A site made mostly of loops asks a binder to satisfy closely spaced acidic and basic side chains while also covering the leucines, prolines and methionine scattered among them. Here that site belongs to a tRNA-binding domain-containing protein from Chloropicon primus, and the binder is an antibody Fv. Every structure and binding change below is a computational prediction, not an experimental observation.

The target sequence is: MSGGEAKHTIDAEGLPYAPEKLERKKDVSWKDFSGVDLRAGRILRVEDFPQMRKPSYKLEVDFGPVVGKLWTSAQVTNYSKEELLGRMVVGTINLGKKKLPTGFISEFLVMGALNPDGTVKLLQLPGDTLEGSCVM

The starting antibody is: VH: QVQLVETGGGLVQPGGSLRLSCEASEINISSFDMTWVRQAPGKGLEWVSLINIFGGPKLSDSLKGRFTVSRDNSKNTMNLEMNSLRAGDTAVYYCARRQFFESYYLDVWGQGTTVTVSS VL: AIQLTQSPSSLSASVGDRVTITCQATHDIYYELNWYQQKPGKAPKLLIYDTINLQTGVPSRFSGSGFGTTFTFTISSLQPEDIATYFCHQDDSKSKIFGPGTKVEIK

The predicted pose of the binder on its target:
């Protein structure tokens, strides 16, 4: 029973890929933008998360010596675990924590773009980027 | 505090049209998914439509072709255009902010505006 | 398509009683269930999101539990201001549905 499994796609409500219909958001202040804490982080662990309705992994990401290691869940099962391990990604780390009924605590949001086929394309940094580097 | 205020309800004959507006204060409406929910007299809540943060609309299958949802970022409003109205469209229409982080929920609701369709 | 049911459809209880409402989904919705309170003549108000999380400003006497297809909403000590209809709700890309509601009254 070998063979590629179908890759998970995000159920993106009403917008599979229609850039001509994407409205520009209002301008925001530099104060509001600078309040979002975006960091470079290296994926240390990738675990199955079968309790999620939508196919997901738990990710542990090292955001350097000050922020430390944080956990999230993400719908990125279109990647293999091997493809994700050691990858340098971008996380939003100051959105607050969210406790799921399973006891899992989501501590950050990993950033990605929605591909035309509904799969997620992770924002990725070069592998020589240092953990915890500020993204601006 | 975040507030949503619906306007545009009223009495209309079957086959008529109405335009509802939802004005937001203290938030930039384009930064959130926004939802219309209706409630017929003495009945439960029914999802009508949403417009997502990218401007993409979605409507209940039974309302496609009659209703249209849109957003006017310059006025910070979401609008619901209702055409070919029927008696079954009689309801209080609420707008609500839809939050998303790992799942969806409606955390802020307006007071509602009443639409009555009668001959 | 996912359907939500609630039981009971209505109940009467005394001030101070523990009240429990059940919401059943026809398909596994994991933890994706919310609870709203609607007092007579008012708009719905979010109480609980993602099964267990109290919205800011919601009293601790309200709680939720469940996973999968069966969910429970509890008022640990019913107060006069809790007279309302309570709705469960599920929202994802494929389904946006409310339960039929449970009317709670004081004896």
């Amino acid at each position: 029973m070998s063979g590629g499994e179908a890759k998970h796609t995000i159920d993106a409500e009403g917008l599979p890929y229609a850039p001509e219909k994407l409205e520009r958001k209002k301008d925001v202040s530099w104060k509001d933008f600078s309040g979002v804490d975006l960091r470079a982080g290296r994926i240390l662990r990738v675990e199955d998360f079968p309790q999620m309705r939508k196919p997901s992994y738990k990710l542990e990401v090292d955001f350097g010596p000050v922020v430390g290691k944080l956990w999230t869940s993400a719908q990125v099962t279109n990647y293999s675990k091997e493809e994700l391990l050691g990858r340098m990604v971008v996380g939003t780390i100051n959105l607050g924590k969210k406790k799921l009924p399973t006891g899992f605590i989501s501590e950050f949001l990993v950033m990605g773009a929605l591909n035309p086929d509904g799969t997620v394309k992770l924002l990725q940094l070069p592998g020589d980027t240092l953990e915890g580097s500020c993204v601006m | 505090q975040v507030q949503l205020v619906e306007t545009g309800g009223g009495l209309v004959q079957p086959g008529g049209s109405l335009r509802l507006s939802c004005e937001a204060s203290e938030i930039n409406i384009s930064s959130f998914d926004m939802t219309w929910v209706r409630q017929a007299p003495g009945k439960g809540l029914e999802w009508v439509s949403l417009i997502n943060i990218f401007g993409g609309p979605k409507l209940s299958d039974s309302l496609k072709g009659r209703f249209t949802v849109s957003r006017d970022n310059s006025k910070n409003t979401m609008n619901l255009e209702m055409n070919s109205l029927r008696a079954g469209d009689t309801a209080v229409y609420y707008c609500a902010r839809r939050q998303f982080f790992e799942s969806y929920y409606l955390d802020v609701w307006g007071q509602g505006t009443t639409v009555t369709v009668s001959s | 398509a996912i359907q939500l049911t609630q039981s009971p459809s209505s109940l009467s209880a005394s001030v101070g009683d523990r009240v429990t409402i059940t919401c059943q989904a026809t398909h596994d919705i994991y933890y994706e269930l919310n609870w709203y309170q609607q007092k007579p003549g008012k708009a719905p108000k979010l109480l609980i999101y993602d099964t267990i999380n109290l919205q800011t400003g919601v009293p601790s006497r309200f709680s939720g539990s469940g996973f999968g297809t069966t969910f429970t909403f509890t008022i640990s000590s019913l107060q006069p201001e809790d007279i309302a209809t309570y709705f469960c709700h599920q929202d994802d890309s494929k389904s946006k549905i409310f339960g039929p509601g449970t009317k709670v009254e004081i004896k």

Numbering runs sequentially along each chain, not by an antibody scheme. Each step mutates the parent sequence, meaning the best design so far.

In step 1, light Tyr31Ile appears detrimental to predicted binding. The CDR-L1 tyrosine rests against target Met52 and Pro101, whereas the isoleucine variant cannot be placed reliably. A broad aromatic ring plausibly covers this nonpolar patch better than a smaller side chain can. The tyrosine stays.

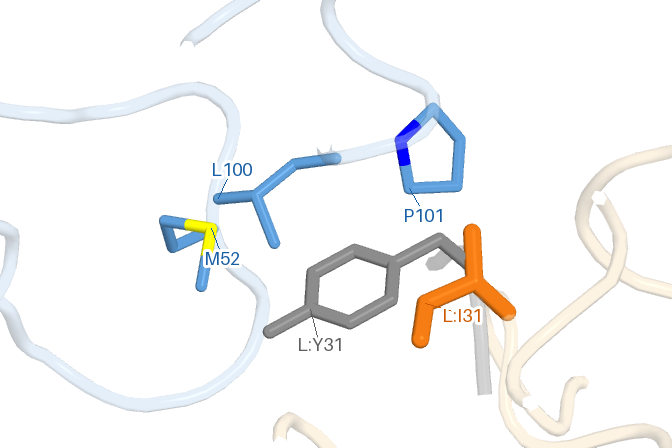
Light Tyr31Ile is shown with the old side chain in gray, the new one in orange, and target Met52, Leu100 and Pro101 in blue. Each close-up shows one of several predicted models, with close polar atoms joined by dashes; the discussion ignores those that don't recur across predictions.

In step 2, heavy Leu50Val/Phe101Tyr with light Ser93Thr is predicted to leave binding about the same. Heavy position 50 still grazes target Glu13, and heavy position 101 still meets target Lys98. Light Thr93, which conserves the hydroxyl, keeps the hydrogen bond to target Asp11 and adds some packing there. These conservative swaps largely reproduce the existing contacts, and none is kept.

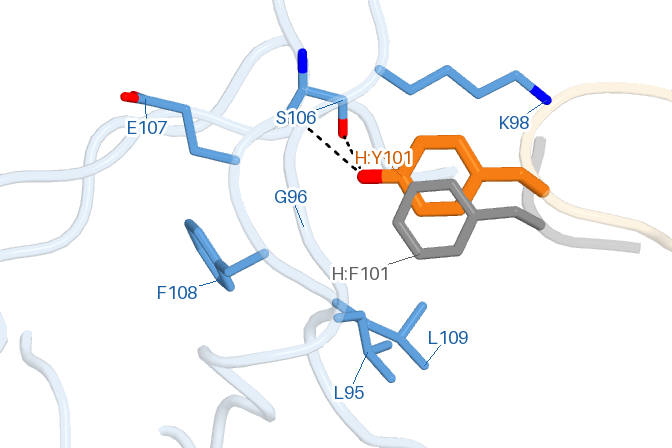
Heavy Phe101Tyr is shown with nearby target residues, including Lys98 and Phe108.

For step 3, modelling heavy Ser30Gly suggests better binding to the target. The CDR-H1 serine only brushes target Lys25 and Lys26, and glycine retains just the first of these, so the contacts do not explain the gain. Glycine may let the loop adopt a more comfortable backbone shape. The mutation enters the parent sequence.

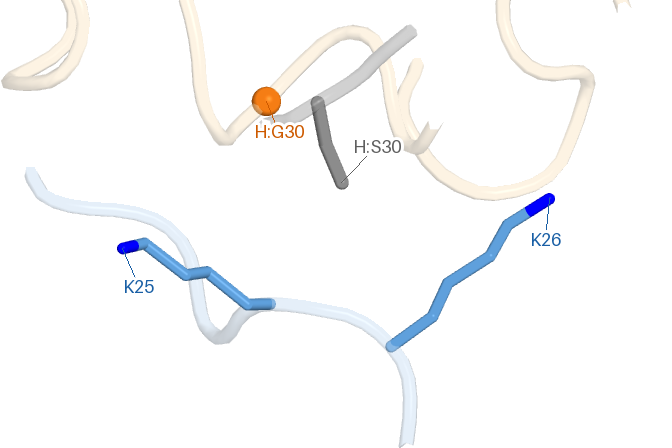
Heavy Ser30Gly is shown beside target Lys25 and Lys26.

Applied to the parent sequence in step 4, heavy Gly55Asp disfavors predicted binding. This CDR-H2 glycine has no persistent contact with the target, and the aspartate variant yields no trustworthy complex. A side chain here might disturb the loop carrying heavy Phe54, which lies against target Leu15 and Leu22 in the starting design. The mutation is dropped.

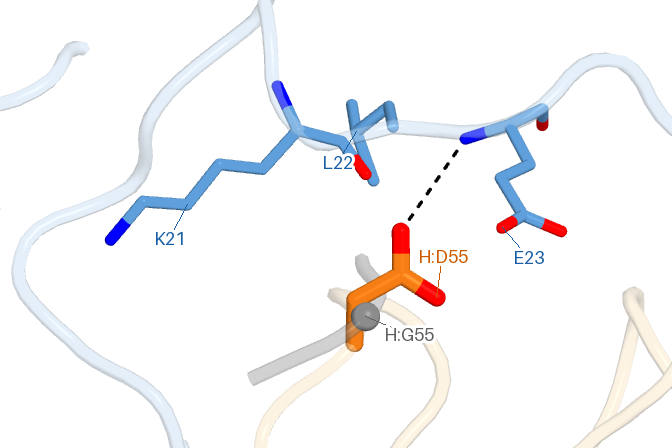
Heavy Gly55Asp is shown with target Lys21, Leu22 and Glu23.

Given light Thr51Ala in step 5, the model expects essentially unaltered binding. Shortening this CDR-L2 side chain reduces its contact with target Pro101 to a graze, while neighboring light Ile52 picks up target Leu100. The two changes may offset each other, and the parent sequence keeps threonine.

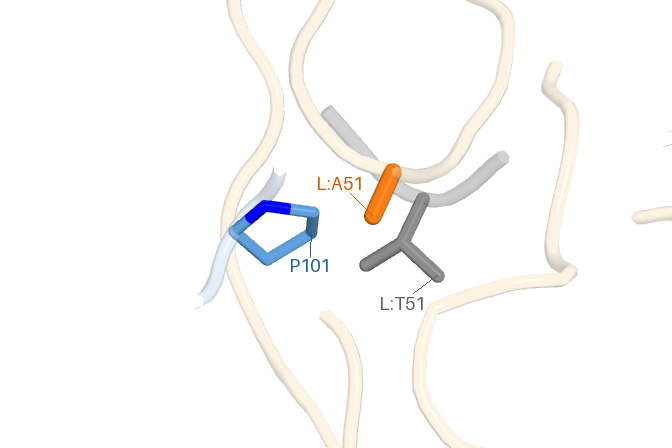
Light Thr51Ala is shown next to target Pro101.

In step 6, heavy Gly55Arg appears to harm predicted binding. The glycine has no lasting target contact to lose, yet the arginine variant gives no dependable binding geometry. Since both charges fare poorly here, limited room or a need for glycine's backbone freedom is a likelier cause than electrostatics. Glycine remains.

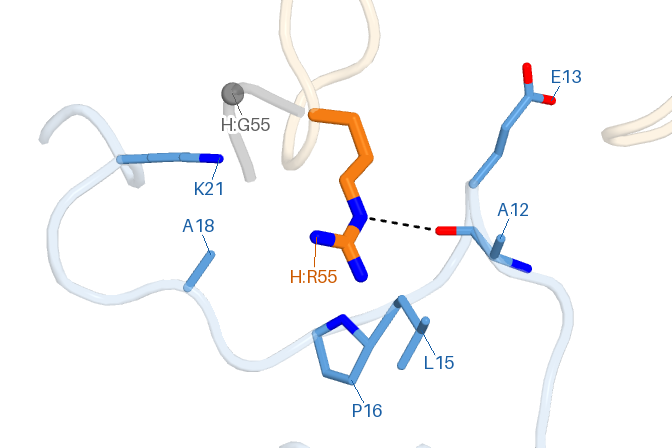
Heavy Gly55Arg is shown with target residues including Glu13, Leu15, Pro16 and Lys21.

In step 7, heavy Ser31Gln/Gly55Met is predicted to weaken binding greatly. Heavy Ser31 in CDR-H1 only skims target Lys25, and the variant's placement is too uncertain to assign new contacts. The result fits a preference for glycine at heavy position 55, although the glutamine may share the blame. Both mutations are discarded.

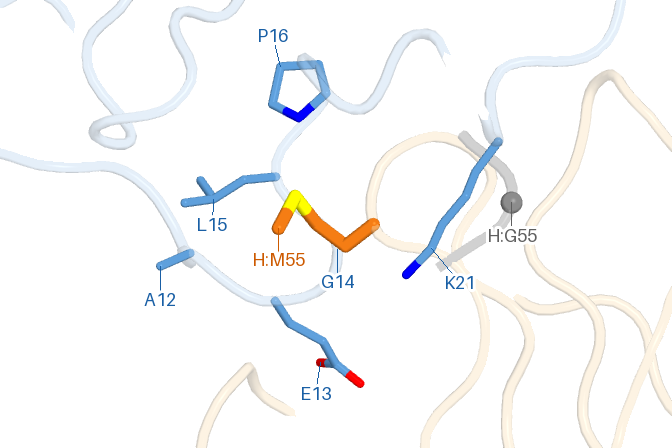
Heavy Gly55Met, laid onto the earlier design's pose, is shown with target residues including Glu13, Leu15 and Pro16.

For step 8, modelling heavy Leu50Phe suggests little change in binding. The larger CDR-H2 side chain turns a glancing contact with target Glu13 into real packing. Meanwhile, target Leu100 gains light Ile52 as a partner and loses heavy Glu102. A ring laid against a charged residue probably offers little, and leucine is retained.

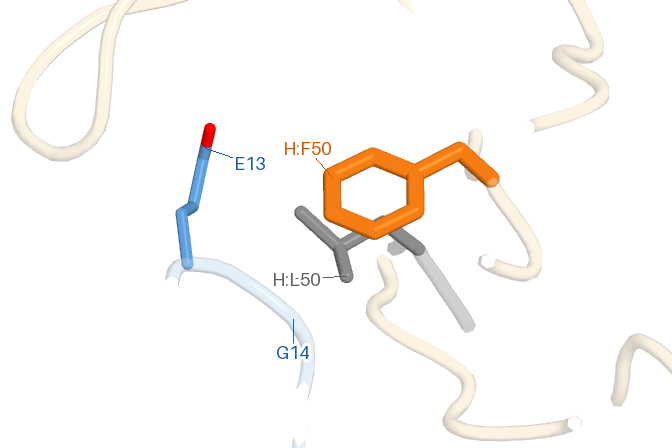
Heavy Leu50Phe is shown beside target Glu13 and Gly14.

Introduced into the parent sequence in step 9, light Tyr31Asp disfavors computed binding. Aspartate still reaches target Pro101 but gives up target Met52. Among other shifts, light Glu32 stops packing against target Arg53 and light Ile52 leaves target Pro101, while light Phe67 and heavy Phe101 gain contacts. Together with the isoleucine result, this suggests that the patch favors a ring large enough to span both methionine and proline. Tyrosine again stays.

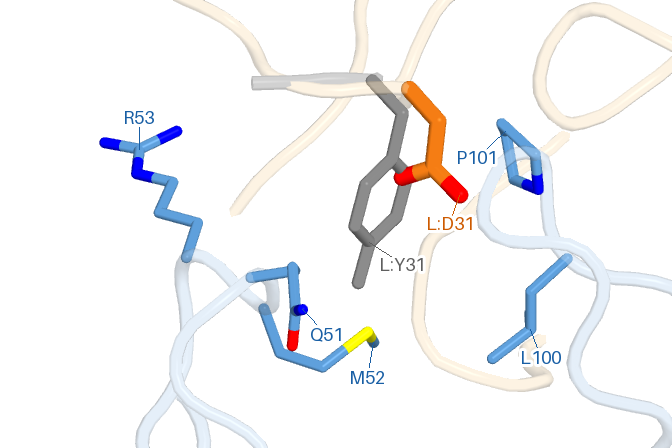
Light Tyr31Asp is shown with target Gln51, Met52, Arg53, Leu100 and Pro101.

Given heavy Asp33Ile/Phe100Val in step 10, the model expects improved binding. Neither original residue engages the target consistently, but heavy Ile33 in CDR-H1 now sits against target Gly14, and heavy Val100 in CDR-H3 against target Leu15. Branched nonpolar side chains plausibly suit this uncharged stretch. Heavy Phe101 also moves from target Lys98 to Leu15, heavy Lys58 forms a salt bridge with target Glu13, and heavy Tyr104 hydrogen-bonds to target Lys54, although contacts with target Glu23 and Leu100 are lost. Neither mutation can be credited alone, and both are carried forward.

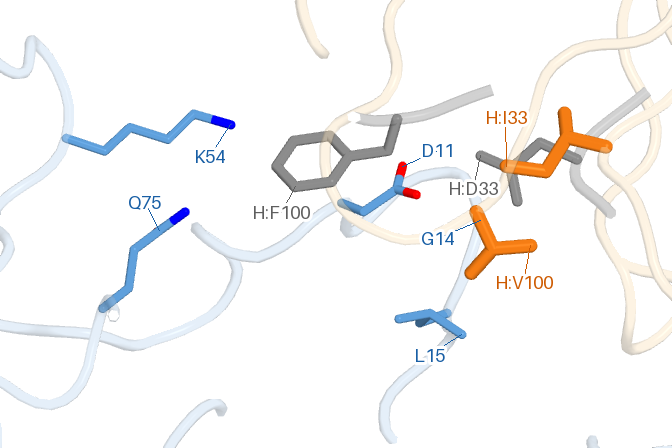
Heavy Asp33Ile/Phe100Val is shown with target Asp11, Gly14, Leu15, Lys54 and Gln75.

In step 11, light Ile52Val appears inconsequential for predicted binding. Valine keeps the CDR-L2 contacts with target Lys99 and Pro101 and adds target Leu100. Light Phe67 also reaches the proline, while light Ser93 stops packing against target Glu13. Either branched side chain seems adequate, and the parent sequence is unchanged.

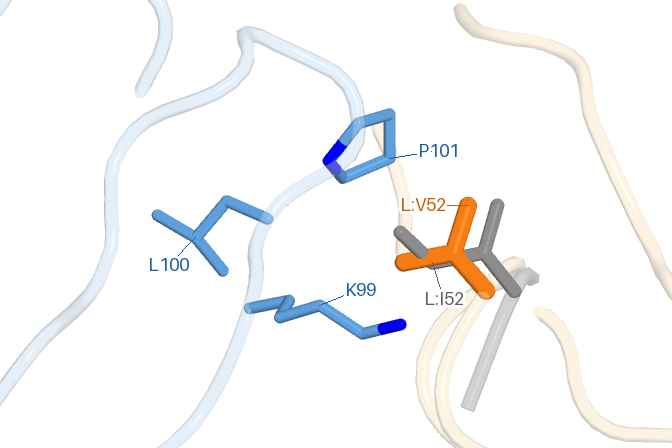
Light Ile52Val is shown against target Lys99, Leu100 and Pro101.

In step 12, light Asp92Gln is predicted to leave binding much as it is. The neutral CDR-L3 glutamine still lies against target Arg53 but cannot form aspartate's salt bridge, and some heavy-chain contacts with target Glu13 and Leu15 also disappear. The bridge may be dispensable because light Glu32 can pair with the same arginine. The mutation is not adopted.

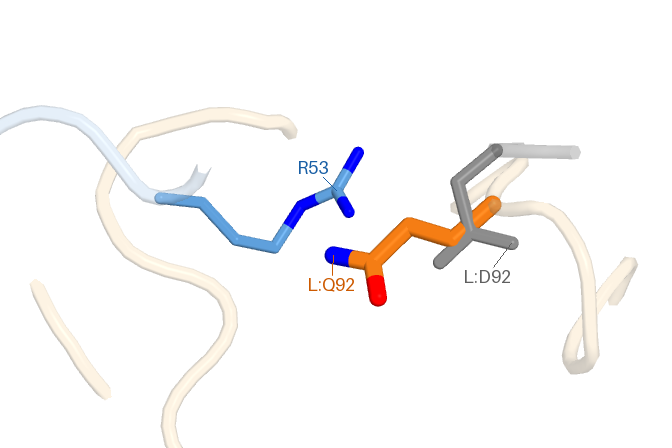
Light Asp92Gln is shown next to target Arg53.

For step 13, modelling heavy Ile53Phe/Gln99Leu with light Ile52Val suggests better binding. Heavy position 53 in CDR-H2 trades packing against target Leu15 for a faint contact with target Lys25, and heavy position 99 in CDR-H3 has no regular target partner before or after. Light Val52 repeats its step 11 contacts. Elsewhere, heavy Asn73 gains a hydrogen bond to target Glu23, and light Asp92 loses its salt bridge. Because the valine alone is neutral, the heavy mutations probably contribute, though the contacts do not reveal how. All three join the parent sequence.

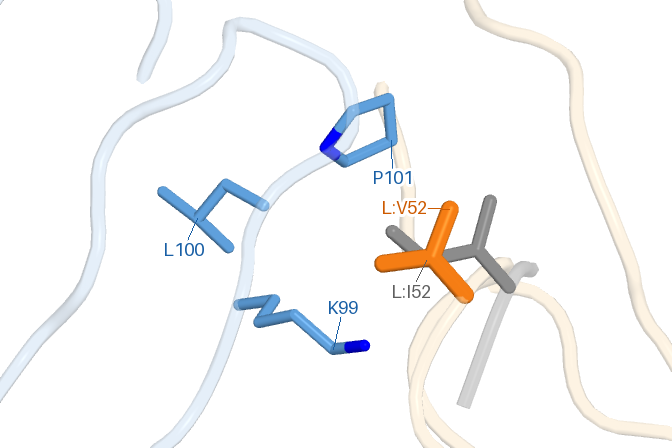
Light Ile52Val is shown with target Lys99, Leu100 and Pro101.

Applied to the parent sequence in step 14, heavy Phe101Leu is binding-neutral in the model. This CDR-H3 phenylalanine now rests on target Ile10, and leucine does the same, while heavy Ile33 regains contact with target Gly14. Nonpolar bulk seems sufficient without a ring, but the parent sequence keeps phenylalanine.

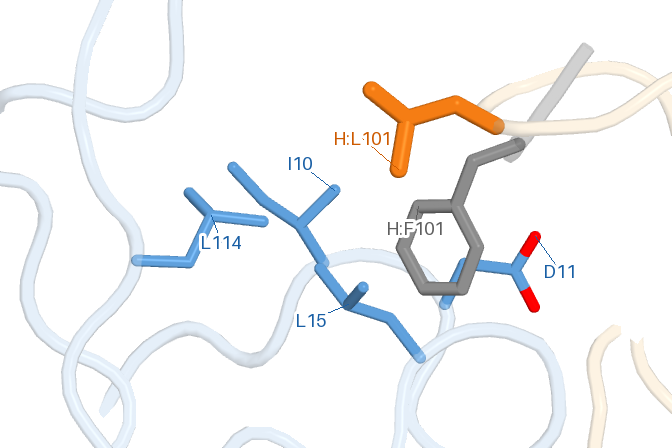
Heavy Phe101Leu is shown with target Ile10, Asp11, Leu15 and Leu114.

Given heavy Ile29Ser in step 15, the model expects stronger binding. Neither side chain at this CDR-H1 position holds a contact with the target, so the effect is presumably indirect, perhaps a resettling of the loops. Heavy Ile33 meets target Gly14, heavy Phe53 meets target Glu23, and heavy Glu102 hydrogen-bonds to the backbone of target Asp11, while heavy Asn73 loses its bond to target Glu23. The serine is kept.

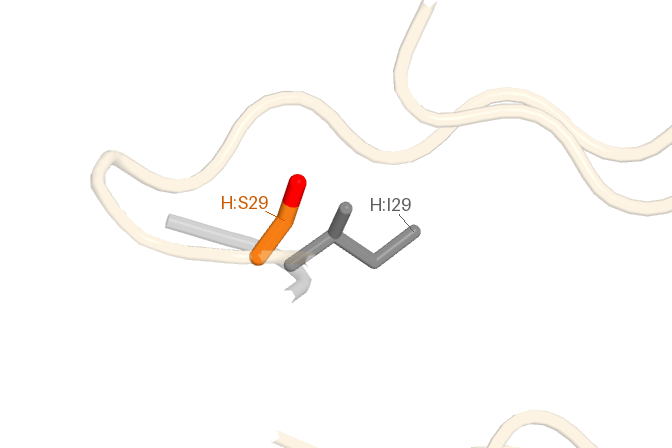
Heavy Ile29Ser is shown with no target residue close enough to draw.

The best design overall combines heavy Ile29Ser/Ser30Gly/Asp33Ile/Ile53Phe/Gln99Leu/Phe100Val with light Ile52Val. It is predicted to bind far better than the starting antibody, and its interface is modelled with confidence.

Its sequence is: VH: QVQLVETGGGLVQPGGSLRLSCEASEINSGSFIMTWVRQAPGKGLEWVSLINFFGGPKLSDSLKGRFTVSRDNSKNTMNLEMNSLRAGDTAVYYCARRLVFESYYLDVWGQGTTVTVSS VL: AIQLTQSPSSLSASVGDRVTITCQATHDIYYELNWYQQKPGKAPKLLIYDTVNLQTGVPSRFSGSGFGTTFTFTISSLQPEDIATYFCHQDDSKSKIFGPGTKVEIK

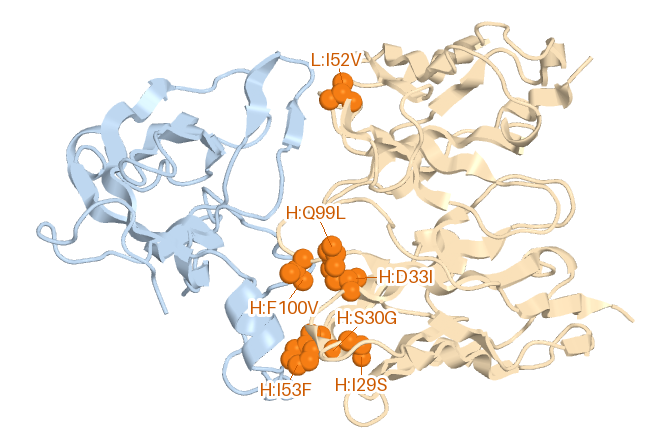
The final complex is shown with the target in pale blue, the binder in pale orange, and side chains that differ from the start as orange spheres.

The predictions favor a binder that covers the target loop from Gly14 to Leu22 with nonpolar side chains, here heavy Ile33, Phe53, Phe54, Val100 and Phe101, with leucine also acceptable at the last position. Complementary charges surround that patch: heavy Lys58, heavy Arg98 and light Lys96 meet target Glu13, while heavy Glu102, light Glu32 and light Asp50 pair with target Lys54, Arg53 and Lys98, respectively. These pairings come from the modelled structure and are not tested by mutation.

On the light chain, the predictions favor tyrosine at position 31, spanning target Met52 and Pro101, and accept either isoleucine or valine at position 52. On the heavy chain, they favor small residues at positions 29 and 30, even though these scarcely meet the target. The changes to avoid are replacing light Tyr31 with a smaller, nonaromatic residue and adding a charged or bulky side chain at heavy Gly55.